# Mutating a minibinder against a CobQ/CobB/MinD/ParA domain

The starting design was an 89-residue minibinder that laid its β-strands against a helix of its target, a CobQ/CobB/MinD/ParA nucleotide binding domain-containing protein from Actinomycetaceae. Nothing was measured: every structure and outcome here came from a prediction model.

Target sequence: MRVILKVEDQANEVVRVLQLMGHTFEWFGESVPEPGDLLIVEDESGPAGVGPGVNVVRLGVDVVLPGGEAQLMRIIDAGFASGRFATVVFAGVRGGVGTTSALARAAKGLRHESVFVLDLGDDPTLRVALADTRVTLLTWDDVNICEDVVLSRLPRGILAVVGANGCSPPQIAQVAPLVRALRRVGPVLIDTGKWTRQAAQFCAHEDARPVLLGKARTARIQVEVARQRLVDFGLADRAVWLPKNPKLKDLEVACAR

Starting binder: MSLKEFLEEYLPGVDISDASNYVKQTKRDTDSYLVMLNLNKNGKVLGFEYDKKTKKASVEVFDSDREFLAEQPLSPEDTAYMKDTLANL

Co-folded model of the target and the binder:
Amino acid sequence: MRVILKVEDQANEVVRVLQLMGHTFEWFGESVPEPGDLLIVEDESGPAGVGPGVNVVRLGVDVVLPGGEAQLMRIIDAGFASGRFATVVFAGVRGGVGTTSALARAAKGLRHESVFVLDLGDDPTLRVALADTRVTLLTWDDVNICEDVVLSRLPRGILAVVGANGCSPPQIAQVAPLVRALRRVGPVLIDTGKWTRQAAQFCAHEDARPVLLGKARTARIQVEVARQRLVDFGLADRAVWLPKNPKLKDLEVACAR
Amino acid sequence: MSLKEFLEEYLPGVDISDASNYVKQTKRDTDSYLVMLNLNKNGKVLGFEYDKKTKKASVEVFDSDREFLAEQPLSPEDTAYMKDTLANL
Repeated sequence: MRVILKVEDQANEVVRVLQLMGHTFEWFGESVPEPGDLLIVEDESGPAGVGPGVNVVRLGVDVVLPGGEAQLMRIIDAGFASGRFATVVFAGVRGGVGTTSALARAAKGLRHESVFVLDLGDDPTLRVALADTRVTLLTWDDVNICEDVVLSRLPRGILAVVGANGCSPPQIAQVAPLVRALRRVGPVLIDTGKWTRQAAQFCAHEDARPVLLGKARTARIQVEVARQRLVDFGLADRAVWLPKNPKLKDLEVACAR
Repeated sequence: MSLKEFLEEYLPGVDISDASNYVKQTKRDTDSYLVMLNLNKNGKVLGFEYDKKTKKASVEVFDSDREFLAEQPLSPEDTAYMKDTLANL
């Protein structure tokens, strides 16, 4: 969560509170509010053109300064506590272990207001796995063309970004800014297909949880290689190992904050 | 494909009977015997997996980034060769 300030008369009071909390902030004119951001304003009517998913705090309405500094601190703390959902990378130790099916079942079973699914697999089948569900389906081409619209008009329910036939998905490192924005609004489930070095690096850098599918007996060396990669990136204690066709309860736990 | 053909295609010029060519890692349990040879020449990995219950084995090759390249089920003769070669090292 970013804290964005559109304040003039009470700027010193708000900045002092953020400094006491050790929190950074950005100015409204220098930054555009994004979903999951906290916007602090002086006007009770609020700024025009603020997109959905932005948490607006109105000085003089939601909290009064001076005097309400403790209440403002509680509002900011509550925003941070609620402003970051889990990011989960679903990956198989090999092909055909049910990675996409497990992710789709997780997305359908999660009870969050919004759930985001990013399909980065080499052979993306997520569209088929979600065919019996009401979801907002976009392609990676749609996101590249309409990124600002996607971020400003996030639907309630499941939003999935899938591959188009004959198009390669982006590299997982390239989706980090999108993931950071989406995880402020709801859980982000990423299908990488296989457990690659780039997927592990992403989990380490972005504080994402690896969920590994691949207890298939015929791929035991591949299981050991995947385990060694978890250790190499410091992910062994964070990672979750699931069998083929995991129970919904296990998926809910794996995707919990 | 035979073990010899597989090794020639994916690991050309590598002699696995010479232990100076690799660093060996072994894992054993009640059901399996797993060996990973980290090859010094090119950084690739040759995996050998033996199932003690079915007595079947396979080999696998990974690139220098530990990404999977290929696998090959082994004949009984090639399985015996790998067991003898790796057990003596």

At one end of the helix, the binder's E49 and D51 formed salt bridges with the target's R220. In the middle, binder residues L34, M36, E60 and F62 covered the hydrophobic patch formed by the target's I221 and V225. At the far end, the binder loop from D65 to F68 met the target's Q222, Q228 and R229.

A script chose the mutations, building each mutant on the best design so far, the incumbent. Below, positions up to 89 belong to the binder, and R94 and higher belong to the target.

## 1. Position 66

The opening mutation was R to W at position 66, in the loop, where the arginine hydrogen-bonded to Q228. With this change, the binder was predicted to end up binding far worse.

The model could not place the mutant reliably on the target. Trading a flexible, charged side chain for a rigid aromatic one may have been more than this version of the interface could absorb.

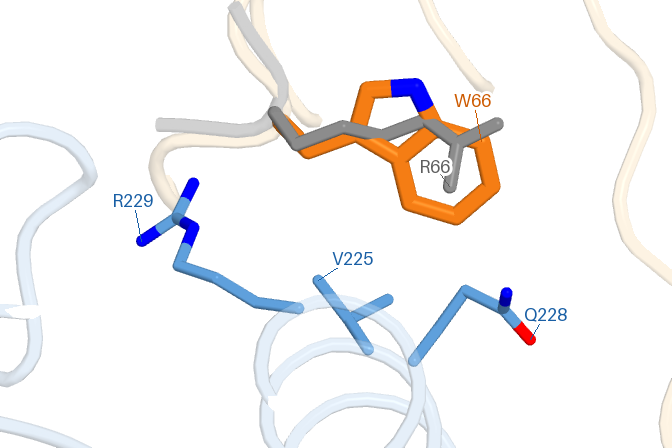
R to W at position 66 beside the target's V225, Q228 and R229, with the old side chain gray, the new one orange and target residues blue. Only one of the repeated predictions is pictured each time, with dashes for its possible hydrogen bonds; only those that persist from model to model count as bonds in the text.

## 2. Positions 48, 65 and 68

This mutant combined F to K at position 48, D to N at 65 and F to Y at 68. F48, in the third strand, grazed I221. In the loop, D65's backbone hydrogen-bonded to R229 and F68 rested on Q222. The modeled complex suggested that the trio greatly loosened binding.

No dependable pose emerged. A lysine replacing a hydrophobic strand residue could have disturbed the fold, and N65 removed a negative charge near an arginine, but the effects could not be separated.

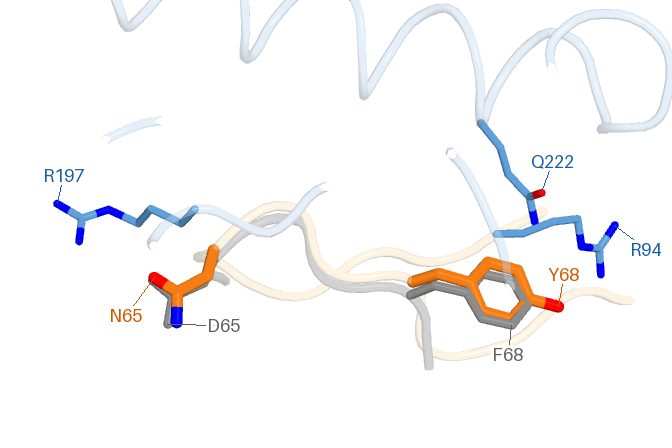
D to N at position 65 and F to Y at 68, with the target's R94, R197 and Q222.

## 3. Positions 51 and 66

Next came D to N at position 51 and R to P at 66. D51, in the third strand, paired with R220, and R66 hydrogen-bonded to Q228. Following these mutations, the complex showed severely impaired binding in the prediction.

The binder's placement was again uncertain. Asparagine cannot form a salt bridge and proline restricts a loop's backbone, so either might have contributed.

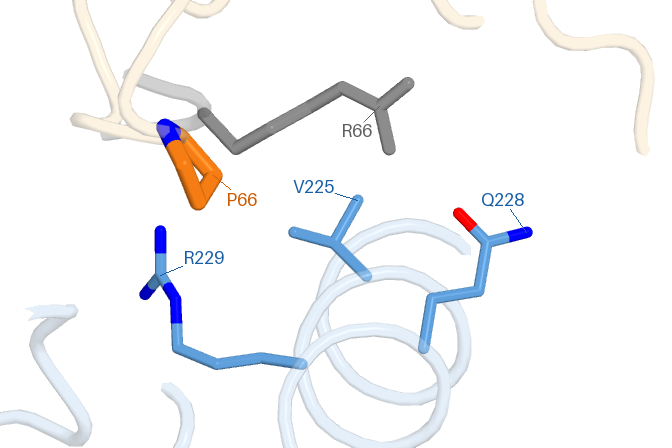
R to P at position 66, laid onto the earlier design's pose, with the target's V225, Q228 and R229.

## 4. Positions 25 and 60

The mutations were Q to L at position 25 and E to H at 60. Q25, in the first strand, only brushed Q228, while E60, in the fourth, lay against I221. The computed verdict was a gain, and this mutant became the incumbent.

L25 stayed peripheral, but H60 packed against both I221 and Q222 and hydrogen-bonded to the latter. E71 also gained a hydrogen bond to Q222, and E49 took up contact with I221 as F62 lost it. An uncharged polar residue may suit this partly hydrophobic spot better than glutamate, although L25 could share the credit.

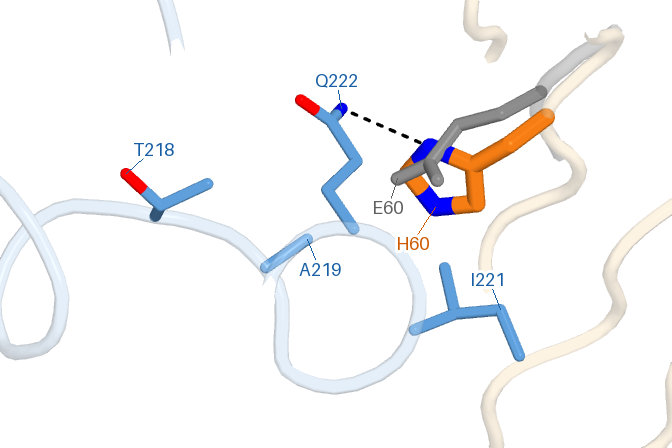
E to H at position 60, with the target's T218, A219, I221 and Q222.

## 5. Positions 21 and 67

Here the changes were N to K at position 21 and E to D at 67. N21 sat in a loop without lasting target contact. E67 in the incumbent touched T196, hydrogen-bonded to R197's backbone and formed a salt bridge with R229. For predicted binding, the pair was detrimental, and it was dropped.

D67 kept all three interactions, and K21 made none. Elsewhere, L25 reached E224, while M36 left Q228 and R66 left V225. Contacts at the mutated sites did not explain the decline.

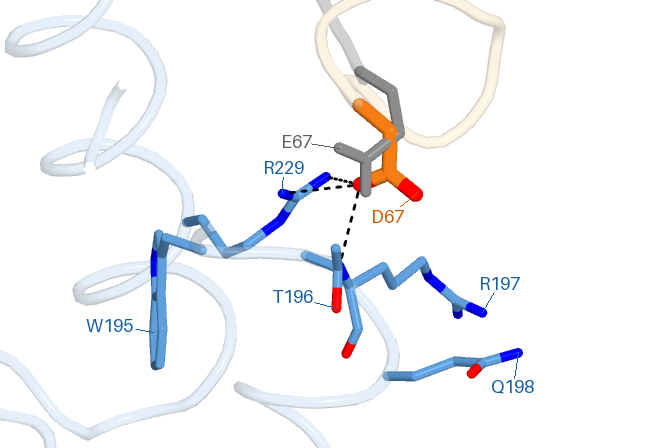
E to D at position 67, with the target's W195, T196, R197, Q198 and R229.

## 6. Positions 65 and 66

This mutant carried D to E at position 65 and R to L at 66. D65 lay against R197, R66 touched V225 and hydrogen-bonded to Q228, and both backbones bonded to R229. The binder was now expected to bind much less readily, so the incumbent stayed.

E65 preserved its contacts. L66 kept V225 and the backbone bond but could not hydrogen-bond to Q228, which M36 also stopped touching. These modest differences hardly accounted for so large a drop.

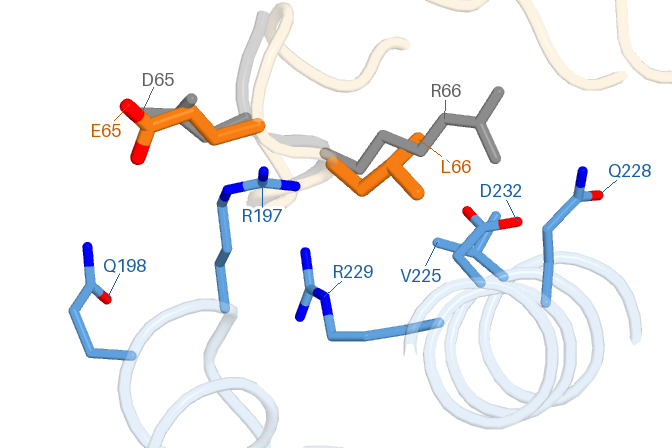
R to L at position 66 and D to E at 65, with the target's R197, Q198, V225, Q228, R229 and D232.

## 7. Positions 65 and 67

D to E at position 65 returned, alongside E to V at 67. The original acids both engaged R197 and R229, and E67 also touched T196. This mutant ended up binding worse in the model and was set aside.

E65 formed a salt bridge with R197, but V67 gave up all of glutamate's contacts and touched only K194. Farther away, E49 lost its salt bridge to R220, while E71 gained one to R94. Removing the carboxylate between two target arginines was a plausible cause, though not an isolated one.

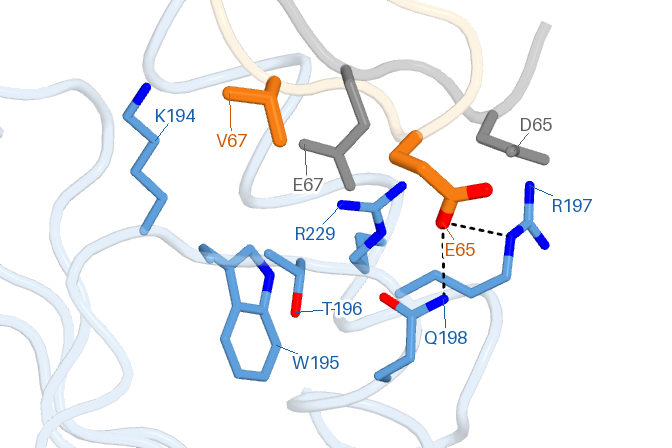
D to E at position 65 and E to V at 67, with the target's K194, W195, T196, R197, Q198 and R229.

## 8. Positions 35, 36 and 62

Three strand residues changed: V to K at position 35, M to A at 36 and F to M at 62. V35 skimmed I221, M36 covered I221, V225 and Q228, and F62 covered Q222 and V225. Modeling suggested far looser binding than the incumbent's.

No convincing complex was found. Adding a charge, shortening a side chain and removing an aromatic ring together probably spoiled the cover over the target's hydrophobic patch.

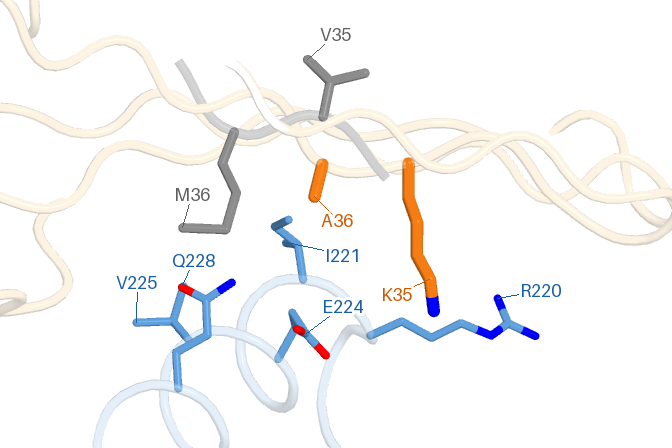
M to A at position 36 and V to K at 35, laid onto the earlier design's pose, with the target's R220, I221, E224, V225 and Q228.

## 9. Positions 31, 36 and 67

This set was D to Q at position 31, M to L at 36 and E to D at 67. D31, in a loop, had no regular partner. M36 touched I221, V225 and Q228, and E67 engaged T196, R197 and R229. After these mutations, predicted binding was about unchanged, and the incumbent remained.

Q31 gained a hydrogen bond to R220, while E49 lost its salt bridge there. L36 still covered I221 and V225, and D67 retained T196 and R229 but not R197. The conservative swaps apparently preserved enough, or gains offset losses.

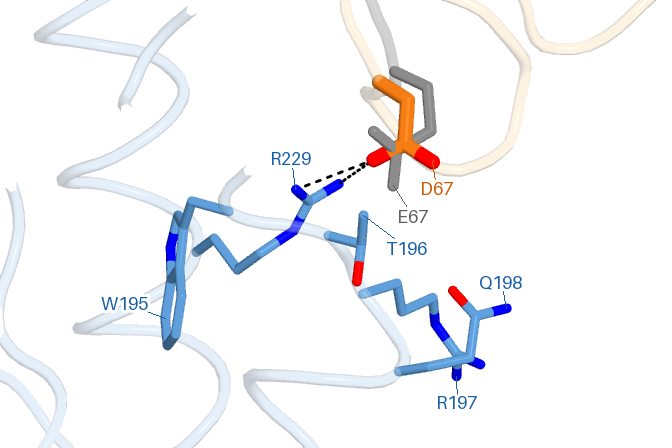
E to D at position 67, with the target's W195, T196, R197, Q198 and R229.

## 10. Position 83

The single mutation was K to L at position 83, in the binder's second helix, with no steady contact to the target. The predicted verdict was a loss, and the mutation was discarded.

L83 made no steady contact either, so the interface offered no explanation. An effect on the binder's own structure was possible.

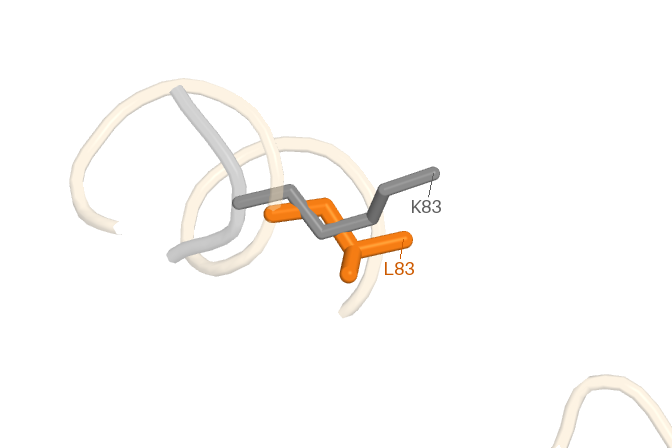
K to L at position 83, with no target residue close enough to draw.

## 11. Positions 25, 60 and 68

This mutant had L to Q at position 25, H to N at 60 and F to V at 68. L25 grazed Q228, H60 touched I221 and hydrogen-bonded to Q222, and F68 lay on Q222. For binding, the combination was computed to be detrimental, and it was not kept.

N60 retained the hydrogen bond and the I221 contact but no longer packed on Q222. Q25 remained marginal, and V68 still reached Q222. Valine's smaller surface or the reversal at 25 may have mattered, but no single cause stood out.

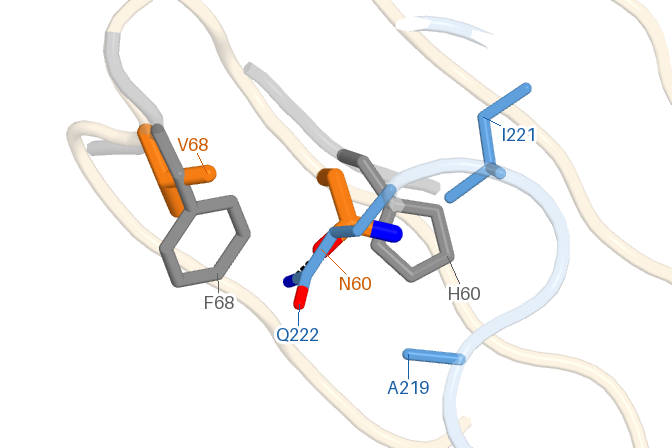
H to N at position 60 and F to V at 68, with the target's A219, I221 and Q222.

## 12. Positions 60, 66 and 67

Three earlier substitutions were combined: H to N at position 60, R to W at 66 and E to D at 67. H60 engaged I221 and Q222; R66 engaged V225, Q228 and R229; and E67 engaged T196, R197 and R229. The binder was now predicted to bind more readily and became the incumbent.

N60 made only glancing contact, W66 packed on V225 without arginine's hydrogen bonds, and D67 kept all three partners. Elsewhere, F62 regained I221, F68 reached R94 and D51 paired with R217, while K27 lost E224 and M36 left V225.

Tryptophan may have supplied hydrophobic cover while removing a positive charge near R229. Yet alone on the starting design it had fared very poorly, so its effect seemed to depend on the surrounding sequence. None of the three could be credited individually.

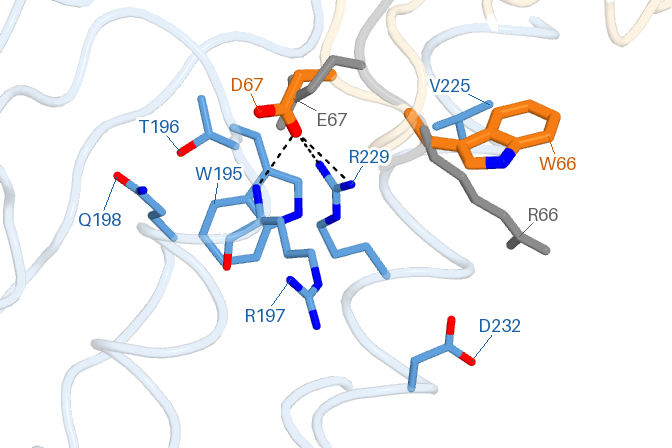
E to D at position 67 and R to W at 66, with the target's W195, T196, R197, Q198, V225, R229 and D232.

## 13. Position 39

The mutation was L to I at position 39, a second-strand residue with no lasting target contact. The binder ended up with better predicted binding and took over as incumbent.

I39 had no lasting contact either. However, R28 gained a salt bridge with E224 and N60 a hydrogen bond to Q222, while S32 left R220 and D51 left R217. β-branched residues favor strands, so isoleucine may have helped indirectly by adjusting the sheet.

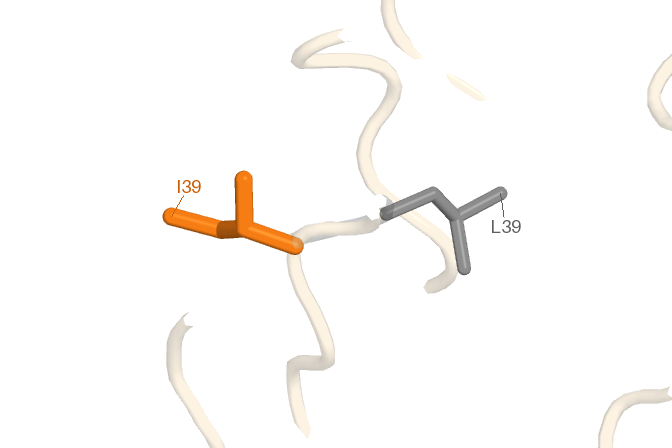
L to I at position 39, with no target residue close enough to draw.

## 14. Position 33

This mutation was Y to V at position 33, in the second strand, where the incumbent's tyrosine packed against R220. The modeled complex pointed to much looser binding, and the incumbent stood.

V33 lost that contact, and E49's salt bridge to R220 disappeared too. The tyrosine ring probably gave the arginine a broad surface to lie on, which valine could not supply.

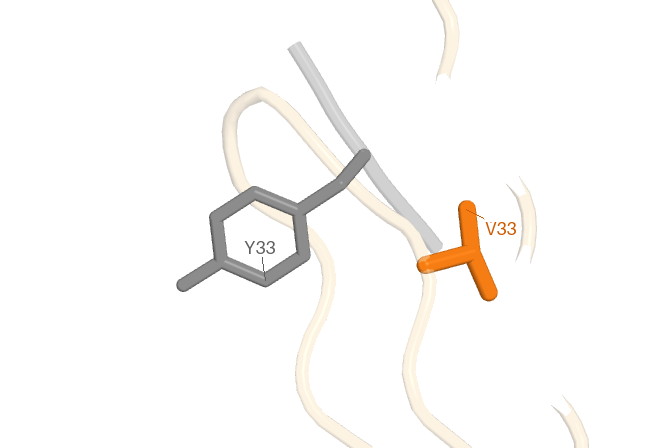
Y to V at position 33, with the old binder laid onto the new pose and no target residue close enough to draw.

## The final design

The best design was mutant 13, which carried L25, I39, N60, W66 and D67. It had a confidently modeled interface and was predicted to bind far better than the start.

Final binder: MSLKEFLEEYLPGVDISDASNYVKLTKRDTDSYLVMLNINKNGKVLGFEYDKKTKKASVNVFDSDWDFLAEQPLSPEDTAYMKDTLANL

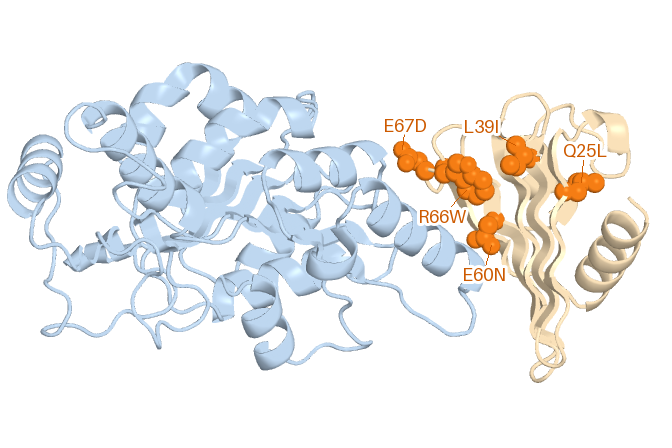
The final complex, with the target pale blue, the binder pale orange and side chains that differ from the start as orange spheres.

## What this target wants

The predictions favored a hydrophobic center with polar partners around it. In the final binder, V35, L37, F62 and W66 covered the target's I221 and V225, while uncharged N60 hydrogen-bonded to Q222. The target's R220 was held by aromatic Y33, which had the clearest single-mutation support, and acidic E49.

At the other end, the predictions favored an acid at binder position 67, facing R229 and the backbone of R197, with D65 beside it. F68 and E71 met the target's R94 and Q222, and R28 paired with its E224.

They argued against shrinking Y33 and, less directly, against removing the acid at 67 or thinning the hydrophobic cover. Both mutants with E65 fared worse, and W66 was favored only alongside other changes. Positions 39 and 83 shifted predicted binding without steady target contact, so residues outside the interface should not be assumed free to change.